The target is an HD domain-containing protein from Ralstonia solanacearum.

Target sequence: MKILDVYKLAASLHSGQTDTLGRPYIEHLSRVFLRVCERDGNYNQQVAALLHDAIEDGKGTAGELLQAGVPAAAVALVMVLTKDQQQSYLEYVVGVKAYPEAVLVKRCDLEDNS

Starting nanobody sequence: EVQLLESGGGLVQPGGSLRLSCAASGRVSNILMMAWFRQAPGKERELVSEISSSGNTYYADSVKGRFTISRDNSKNTLYLQMNSLKPEDTAVYYCNALLIDRGEWYSYWGQGTLVTVSS

The predicted pose of the binder on its target:
Amino acid sequence: MKILDVYKLAASLHSGQTDTLGRPYIEHLSRVFLRVCERDGNYNQQVAALLHDAIEDGKGTAGELLQAGVPAAAVALVMVLTKDQQQSYLEYVVGVKAYPEAVLVKRCDLEDNS
Amino acid sequence: EVQLLESGGGLVQPGGSLRLSCAASGRVSNILMMAWFRQAPGKERELVSEISSSGNTYYADSVKGRFTISRDNSKNTLYLQMNSLKPEDTAVYYCNALLIDRGEWYSYWGQGTLVTVSS
Repeated sequence: MKILDVYKLAASLHSGQTDTLGRPYIEHLSRVFLRVCERDGNYNQQVAALLHDAIEDGKGTAGELLQAGVPAAAVALVMVLTKDQQQSYLEYVVGVKAYPEAVLVKRCDLEDNS
Repeated sequence: EVQLLESGGGLVQPGGSLRLSCAASGRVSNILMMAWFRQAPGKERELVSEISSSGNTYYADSVKGRFTISRDNSKNTLYLQMNSLKPEDTAVYYCNALLIDRGEWYSYWGQGTLVTVSS
């Protein structure tokens, strides 16, 4: 699956969604993706940057991402980056820190949100 | 390694019920998601239902209200209760598990179990 196809998927899943400033949500995802690229993130990290909120925001599921052709490694990163309602924030952070590939994406996400 | 073994498929009349099982064995720690996919003759494989490690579930529109996914964590076994079966549910049903182990991620598939819904 090419990065452009992933971008189109992310744009479709988040269609009509806006950030806290009223801007299209795809713009946030694009900036996180670019930060990952600037830090020499690999393909799976780049894909995860575009999709990192799809599951958390209820726009898709892991199985739907797999069915769309997203590689299993990238879907796993999205899953690690997804905080569920049963996790405390500390439990979530500990889980992310256990996977260095996920840490890069999360850091880029946090930097965009600051 | 993880091995997935499906069972419970068979021939059933329209309106009938079946319960599929998928037993996971091996290094089953840190399973993030388990799912049922199906593939009917001449069609692409499609997602039927999934359950995350936190218990969140998903159902395809075509099966909502008729199918129930569940997981027994003590047995590492995934279930699909299929009620009110229709001829269009005829397919090979596959179990899928997505997991991370020691910093590596893995996707595993079972060999499938055939469900035939026919008079």

Every structure and outcome here reflects a computed view of the interface, not a laboratory measurement.

## Trial 1: Asparagine at 50

The binder receives asparagine in place of Glu50 (numbering is sequential along each chain). This CDR2 glutamate rests against the target's Thr61 and hydrogen-bonds to it and to the backbone of Ala62 and Gly63.

The predicted effect is negative, so the starting design remains the current lead. No reliable binding pose emerges. Backbone amides at the start of a helix often welcome a negative charge, and the shorter, neutral asparagine probably serves them poorly.

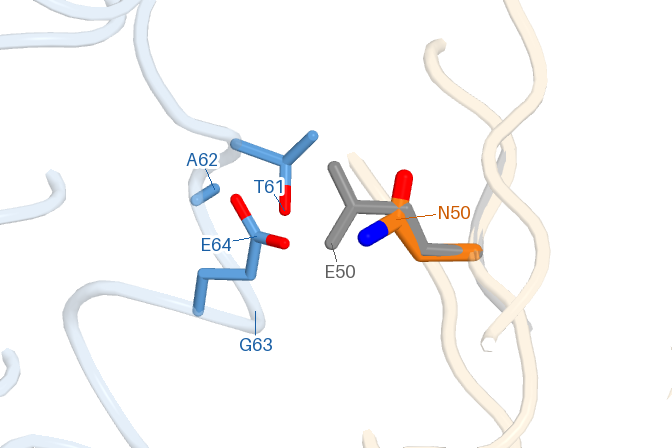
Asparagine (orange) in place of Glu50 (gray), overlaid on the earlier pose, with target Thr61, Ala62, Gly63 and Glu64 in blue. Here and below, any dashes link polar atoms that lie close in one sampled model; the description keeps to bonds found in a majority of the models.

## Trial 2: Positions 54, 96 and 98

This trial puts glutamate in place of Ser54, serine in place of Asn96 and tyrosine in place of Leu98. In CDR2, Ser54 hydrogen-bonds to target Asp84. In CDR3, Asn96 grazes target Leu66, while Leu98 lies against Ala72, Val75 and Ala76.

The variant is predicted to bind worse, and its placement is uncertain. Charge repulsion near Asp84 or crowding by tyrosine could be responsible.

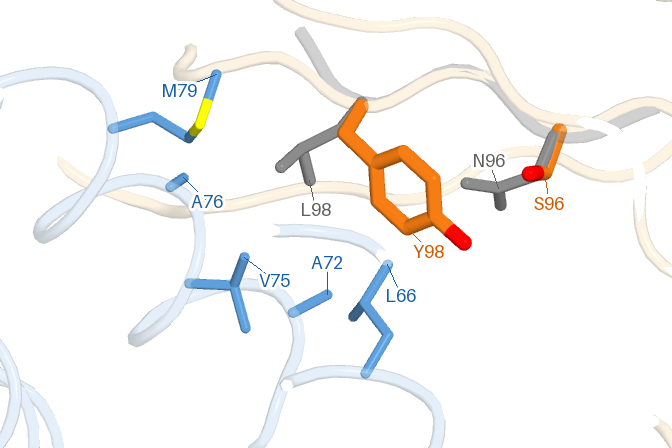
Tyrosine in place of Leu98 and serine in place of Asn96, overlaid on the earlier pose near target Leu66, Ala72, Val75 and Ala76.

## Trial 3: Aspartate at 32

In CDR1, the edit is aspartate in place of Leu32, which leans on the target's helical residues Ala76 and Met79.

Predicted binding is weaker, with no dependable pose. A carboxylate pays heavily for leaving water, and this nonpolar patch likely offers nothing in return.

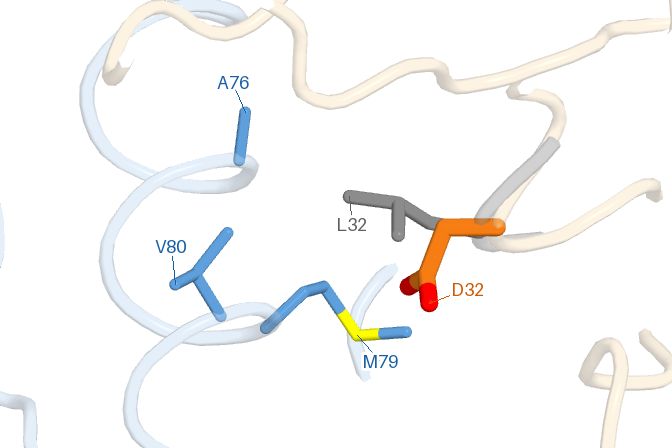
Aspartate in place of Leu32, superimposed on the earlier pose beside target Ala76, Met79 and Val80.

## Trial 4: Aspartate at 54

Aspartate goes in place of Ser54, the binder's hydrogen-bond partner for Asp84 in a target loop.

The edit is computed to be unfavorable. The geometry is too uncertain to read contacts from, but repulsion between neighboring carboxylates would fit both this result and the glutamate in trial 2.

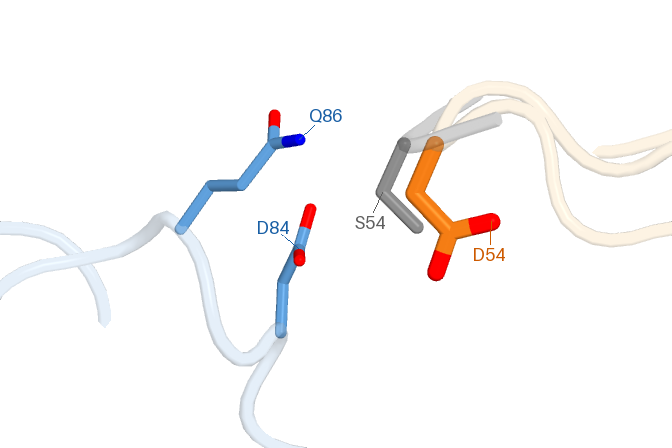
Aspartate in place of Ser54, near target Asp84 and Gln86.

## Trial 5: Leucine at 103

CDR3 takes leucine in place of Gly103, which only brushes the target's Tyr99.

The predicted effect is positive, and this variant becomes the current lead. Leu103 now packs against Tyr99. Glycine has no side chain to offer, so the gain plausibly comes from covering the aromatic ring with a nonpolar group.

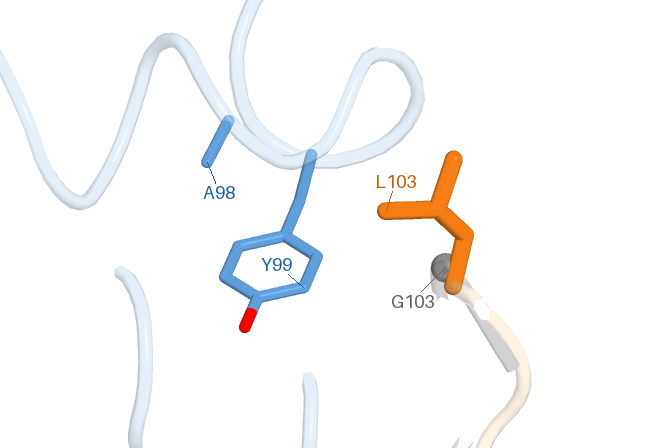
Leucine in place of Gly103, beside target Ala98 and Tyr99.

## Trial 6: Positions 32, 58 and 96

The binder gets glutamine in place of Leu32, histidine in place of Tyr58 and isoleucine in place of Asn96. Leu32 contacts target Ala76 and Met79, and Asn96 skims Leu66. Tyr58, in CDR2, sits against target Thr61 and Glu64, hydrogen-bonding to the latter.

Predicted binding is stronger, and all three edits join the current lead. His58 keeps the tyrosine's contacts, while Gln32 and Ile96 only graze Met79 and Leu66, respectively. Binder Leu47 gains packing with target Gln67, and Trp105 takes over from Met33 against target Met79. The hydrogen bonds from binder Glu50 to Ala62 and from Ser54 to Asp84 disappear. These mixed changes do not explain the gain, and no single edit can claim it.

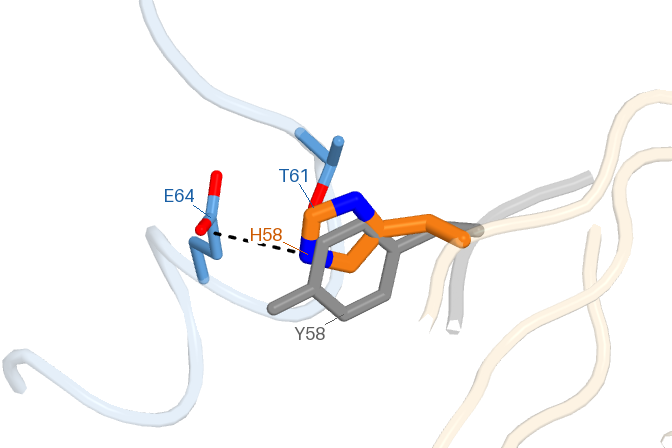
Histidine in place of Tyr58, with target Thr61 and Glu64.

## Trial 7: Positions 50, 98 and 107

The edits are threonine in place of Glu50, phenylalanine in place of Leu98 and phenylalanine in place of Ser107. Glu50 hydrogen-bonds to target Thr61 and Gly63. Leu98 now lightly touches target Leu66, Ala72, Val75 and Met79, and Ser107, in CDR3, just reaches Ala72.

This combination is predicted to bind far worse and has no convincing pose. Losing the glutamate's bonds is a likely cause, though the new rings may also crowd the interface.

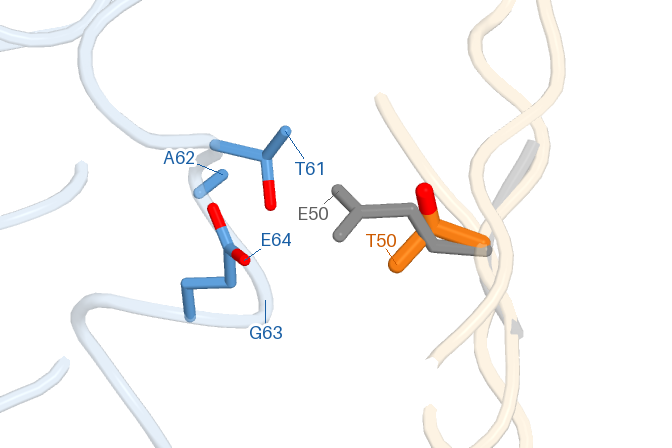
Threonine in place of Glu50, overlaid on the earlier pose at target Thr61 through Glu64.

## Trial 8: Leucine at 33

This trial places leucine in place of Met33, a CDR1 residue nestled against the target's Ala62.

The predicted effect is strongly negative. Leu33 still contacts Ala62, so the contacts alone do not account for the drop. Perhaps the flexible, unbranched methionine fits a space that branched leucine cannot.

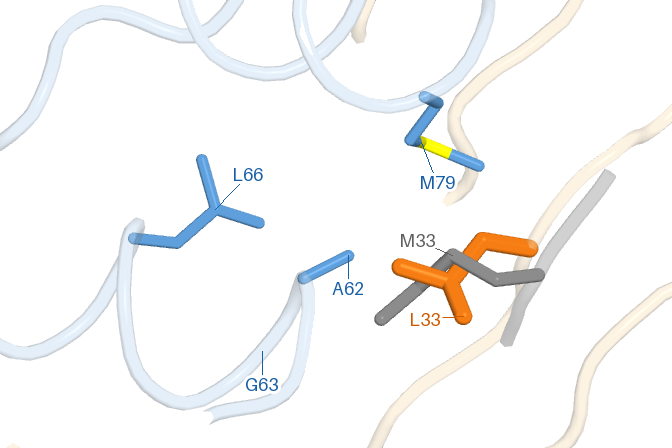
Leucine in place of Met33, among target Ala62, Gly63, Leu66 and Met79.

## Trial 9: Positions 33, 54 and 107

Leucine in place of Met33 now comes with asparagine in place of Ser54 and aspartate in place of Ser107. Met33 rests on target Ala62, while the serines make glancing contact with Asp84 and Ala72, respectively.

Predicted binding is much weaker than for the current lead, and the pose is unresolved. Given trial 8, Leu33 may be enough to explain this, leaving the other edits' effects unknown.

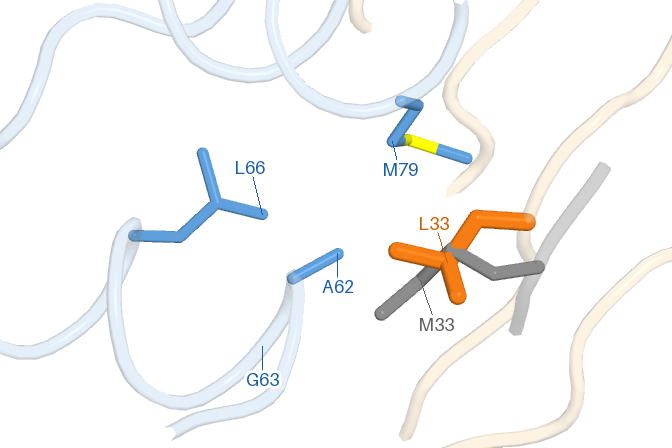
Leucine in place of Met33 in this variant, with target Ala62, Gly63, Leu66 and Met79.

## Trial 10: Phenylalanine at 100

CDR3 receives phenylalanine in place of Ile100, which is in marginal contact with target Tyr99.

The edit is computed to be highly unfavorable. Phe100 does pack against Tyr99, but binder Glu50 loses its packing with Thr61, as does Trp105 with Met79. The larger ring may gain its local contact by shifting the rest of the binder.

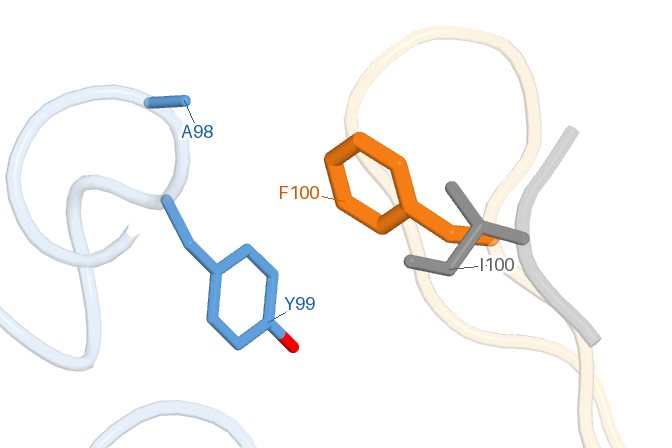
Phenylalanine in place of Ile100, near target Ala98 and Tyr99.

## Trial 11: Phenylalanine at 105

Also in CDR3, phenylalanine goes in place of Trp105, which covers the target's Ala76, Met79, Val80 and Tyr99.

This design is predicted to bind better and becomes the current lead. Phe105 keeps Ala76, Val80 and Tyr99, gives up Met79 and adds Ala73 and Leu77. Binder Gln32 and Met33 now settle against Met79, and Ser54 regains its hydrogen bond to target Asp84. The smaller ring seems to fit the helix more snugly, letting its neighbors close in.

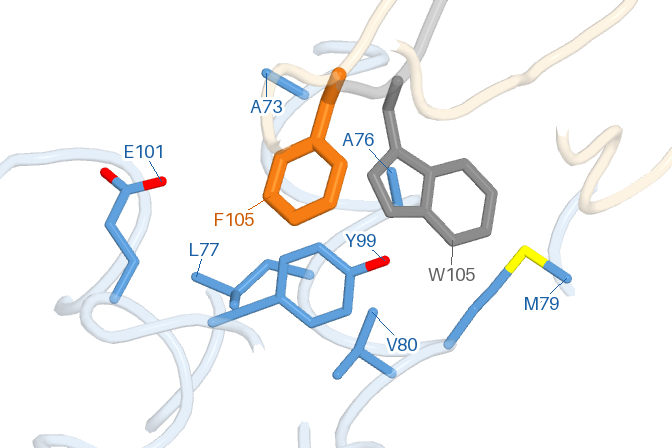
Phenylalanine in place of Trp105, with target Ala73, Ala76, Leu77, Met79, Val80 and Tyr99.

## Trial 12: Positions 33, 56 and 58

The binder takes histidine in place of Met33, leucine in place of Asn56 and glutamine in place of His58. Met33 contacts target Ala62 and Met79, and Asn56, in CDR2, brushes Asp84. His58 leans on target Thr61 and hydrogen-bonds to Glu64.

The predicted effect is sharply negative, with no trustworthy pose. A polar ring at 33 may suit its nonpolar surroundings badly, but the edits cannot be separated.

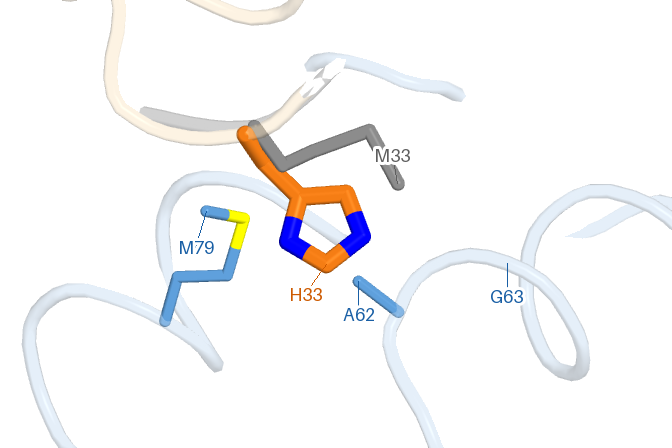
Histidine in place of Met33, beside target Ala62, Gly63 and Met79.

## Trial 13: Leucine at 100

The edit is leucine in place of Ile100, which in the current lead lies against target Tyr99.

Predicted binding is far weaker. Leu100 also meets Tyr99, so no lost contact explains it. Since phenylalanine fared poorly too, isoleucine's branching next to the backbone may help shape CDR3.

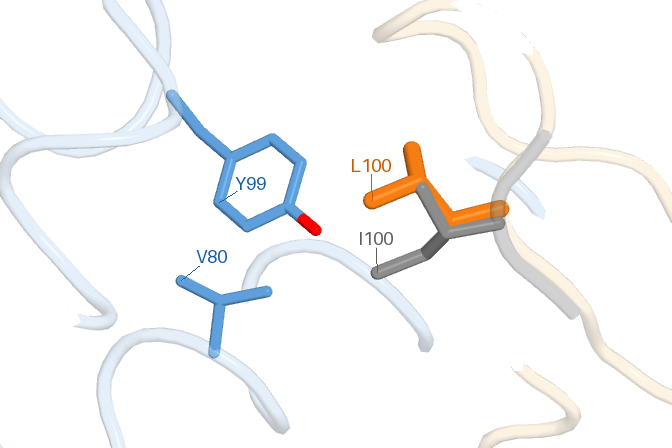
Leucine in place of Ile100, near target Val80 and Tyr99.

## Trial 14: Aspartate at 50

Aspartate in place of Glu50 keeps the charge on a side chain one carbon shorter. The glutamate packs against target Thr61 and hydrogen-bonds to it and to Gly63's backbone.

The variant is predicted to bind much worse. Asp50 still bonds to Thr61 and touches Gly63, but the backbone bond and the packing with Thr61 are gone. Binder Met33 picks up target Leu66. Charge alone appears insufficient without glutamate's reach.

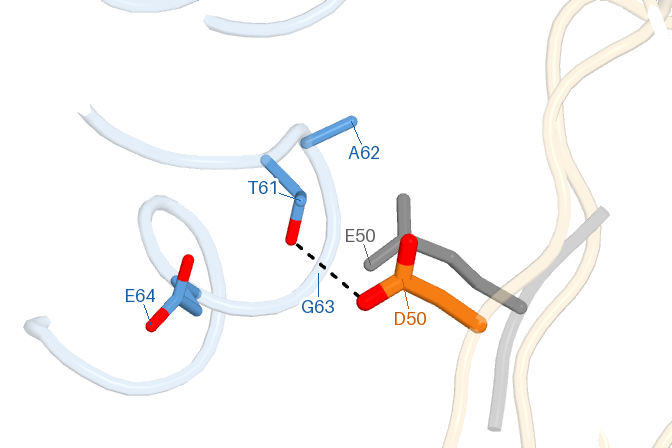
Aspartate in place of Glu50, with target Thr61 through Glu64.

## Trial 15: Valine at 50

Here valine stands in place of Glu50, the binder's polar link to target Thr61 and Gly63.

The edit is computed to be very unfavorable, and the binder finds no well-defined position. Valine's side chain cannot form hydrogen bonds, so it probably leaves the start of the target helix without a partner.

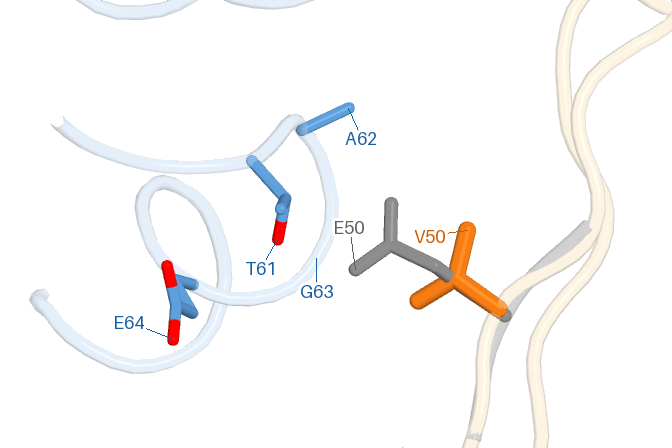
Valine in place of Glu50, superimposed on the earlier pose at target Thr61 through Glu64.

## Trial 16: Tyrosine at 107

CDR3 gets tyrosine in place of Ser107, which scarcely reaches the target's Ala72.

The predicted effect is negative, and large. Tyr107 packs against target Leu66 and Ala72, while binder Leu98 trades Leu66 and Val75 for Ala76, and Phe105 loses Ala73. The ring apparently displaces side chains that were already well seated.

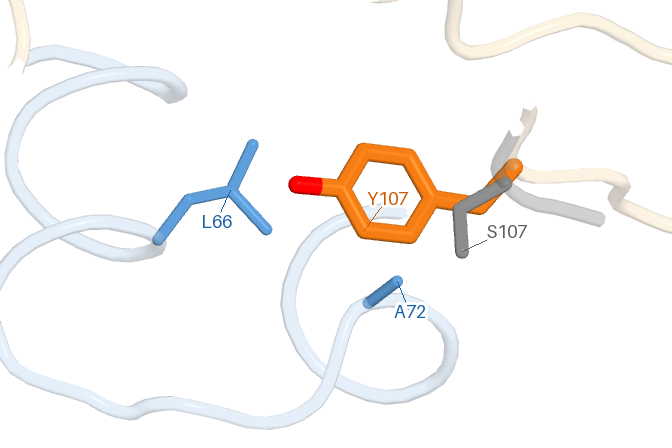
Tyrosine in place of Ser107, beside target Leu66 and Ala72.

## Trial 17: Positions 30, 100 and 105

This trial combines phenylalanine in place of Asn30, tyrosine in place of Ile100 and leucine in place of Phe105. Asn30, in CDR1, grazes target Tyr99, and Ile100 rests on it. Phe105 spans target Ala73, Ala76, Leu77, Val80 and Tyr99.

Predicted binding is much weaker, with no clear pose. Replacing Ile100 is a plausible cause given trials 10 and 13, though either other edit may contribute.

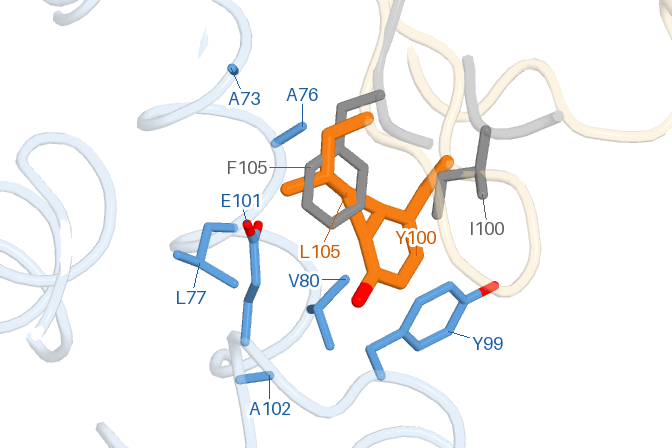
Leucine in place of Phe105 and tyrosine in place of Ile100, overlaid on the earlier pose near target Ala73, Ala76, Leu77, Val80 and Tyr99.

## What this target wants

The best design is the one from trial 11, carrying Gln32, His58, Ile96, Leu103 and Phe105. It is predicted to bind far better than the starting nanobody, with a confidently modelled interface.

Final sequence: EVQLLESGGGLVQPGGSLRLSCAASGRVSNIQMMAWFRQAPGKERELVSEISSSGNTHYADSVKGRFTISRDNSKNTLYLQMNSLKPEDTAVYYCIALLIDRLEFYSYWGQGTLVTVSS

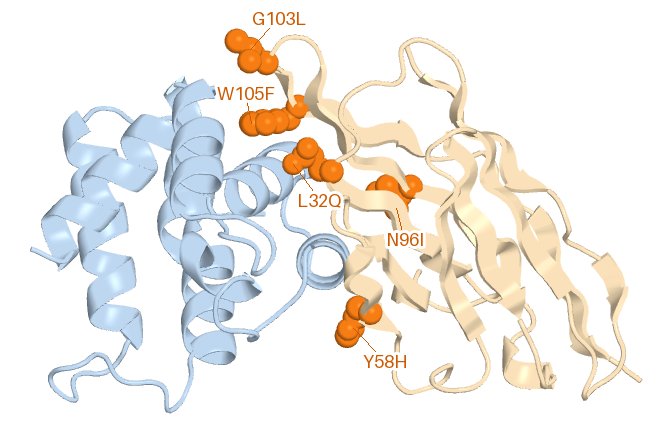
The final complex, with the target in pale blue, the binder in pale orange and side chains that differ from the start as orange spheres.

Around the target's Thr61 through Glu64, the predictions favor precisely placed polar groups. Binder position 50 calls for glutamate, whose length and charge both seem to matter, while histidine or tyrosine at 58 can bond to Glu64. Nearby, the binder's flexible Met33 bridges target Ala62 and Met79, and framework residues Phe37 and Leu47 meet Gln67.

Along the target's nonpolar helical face and at Tyr99, the predictions favor closely fitted hydrophobic side chains in CDR3: leucine at 98, isoleucine at 100, leucine at 103 and phenylalanine at 105. A small, neutral serine at binder position 54 suits target Asp84.

They disfavor negative charge at binder positions 32 and 54, a bulky ring at 107, and even conservative replacements for Met33, Glu50 or Ile100. Added bulk looks useful where it fills a vacant space, and costly where it disturbs existing packing.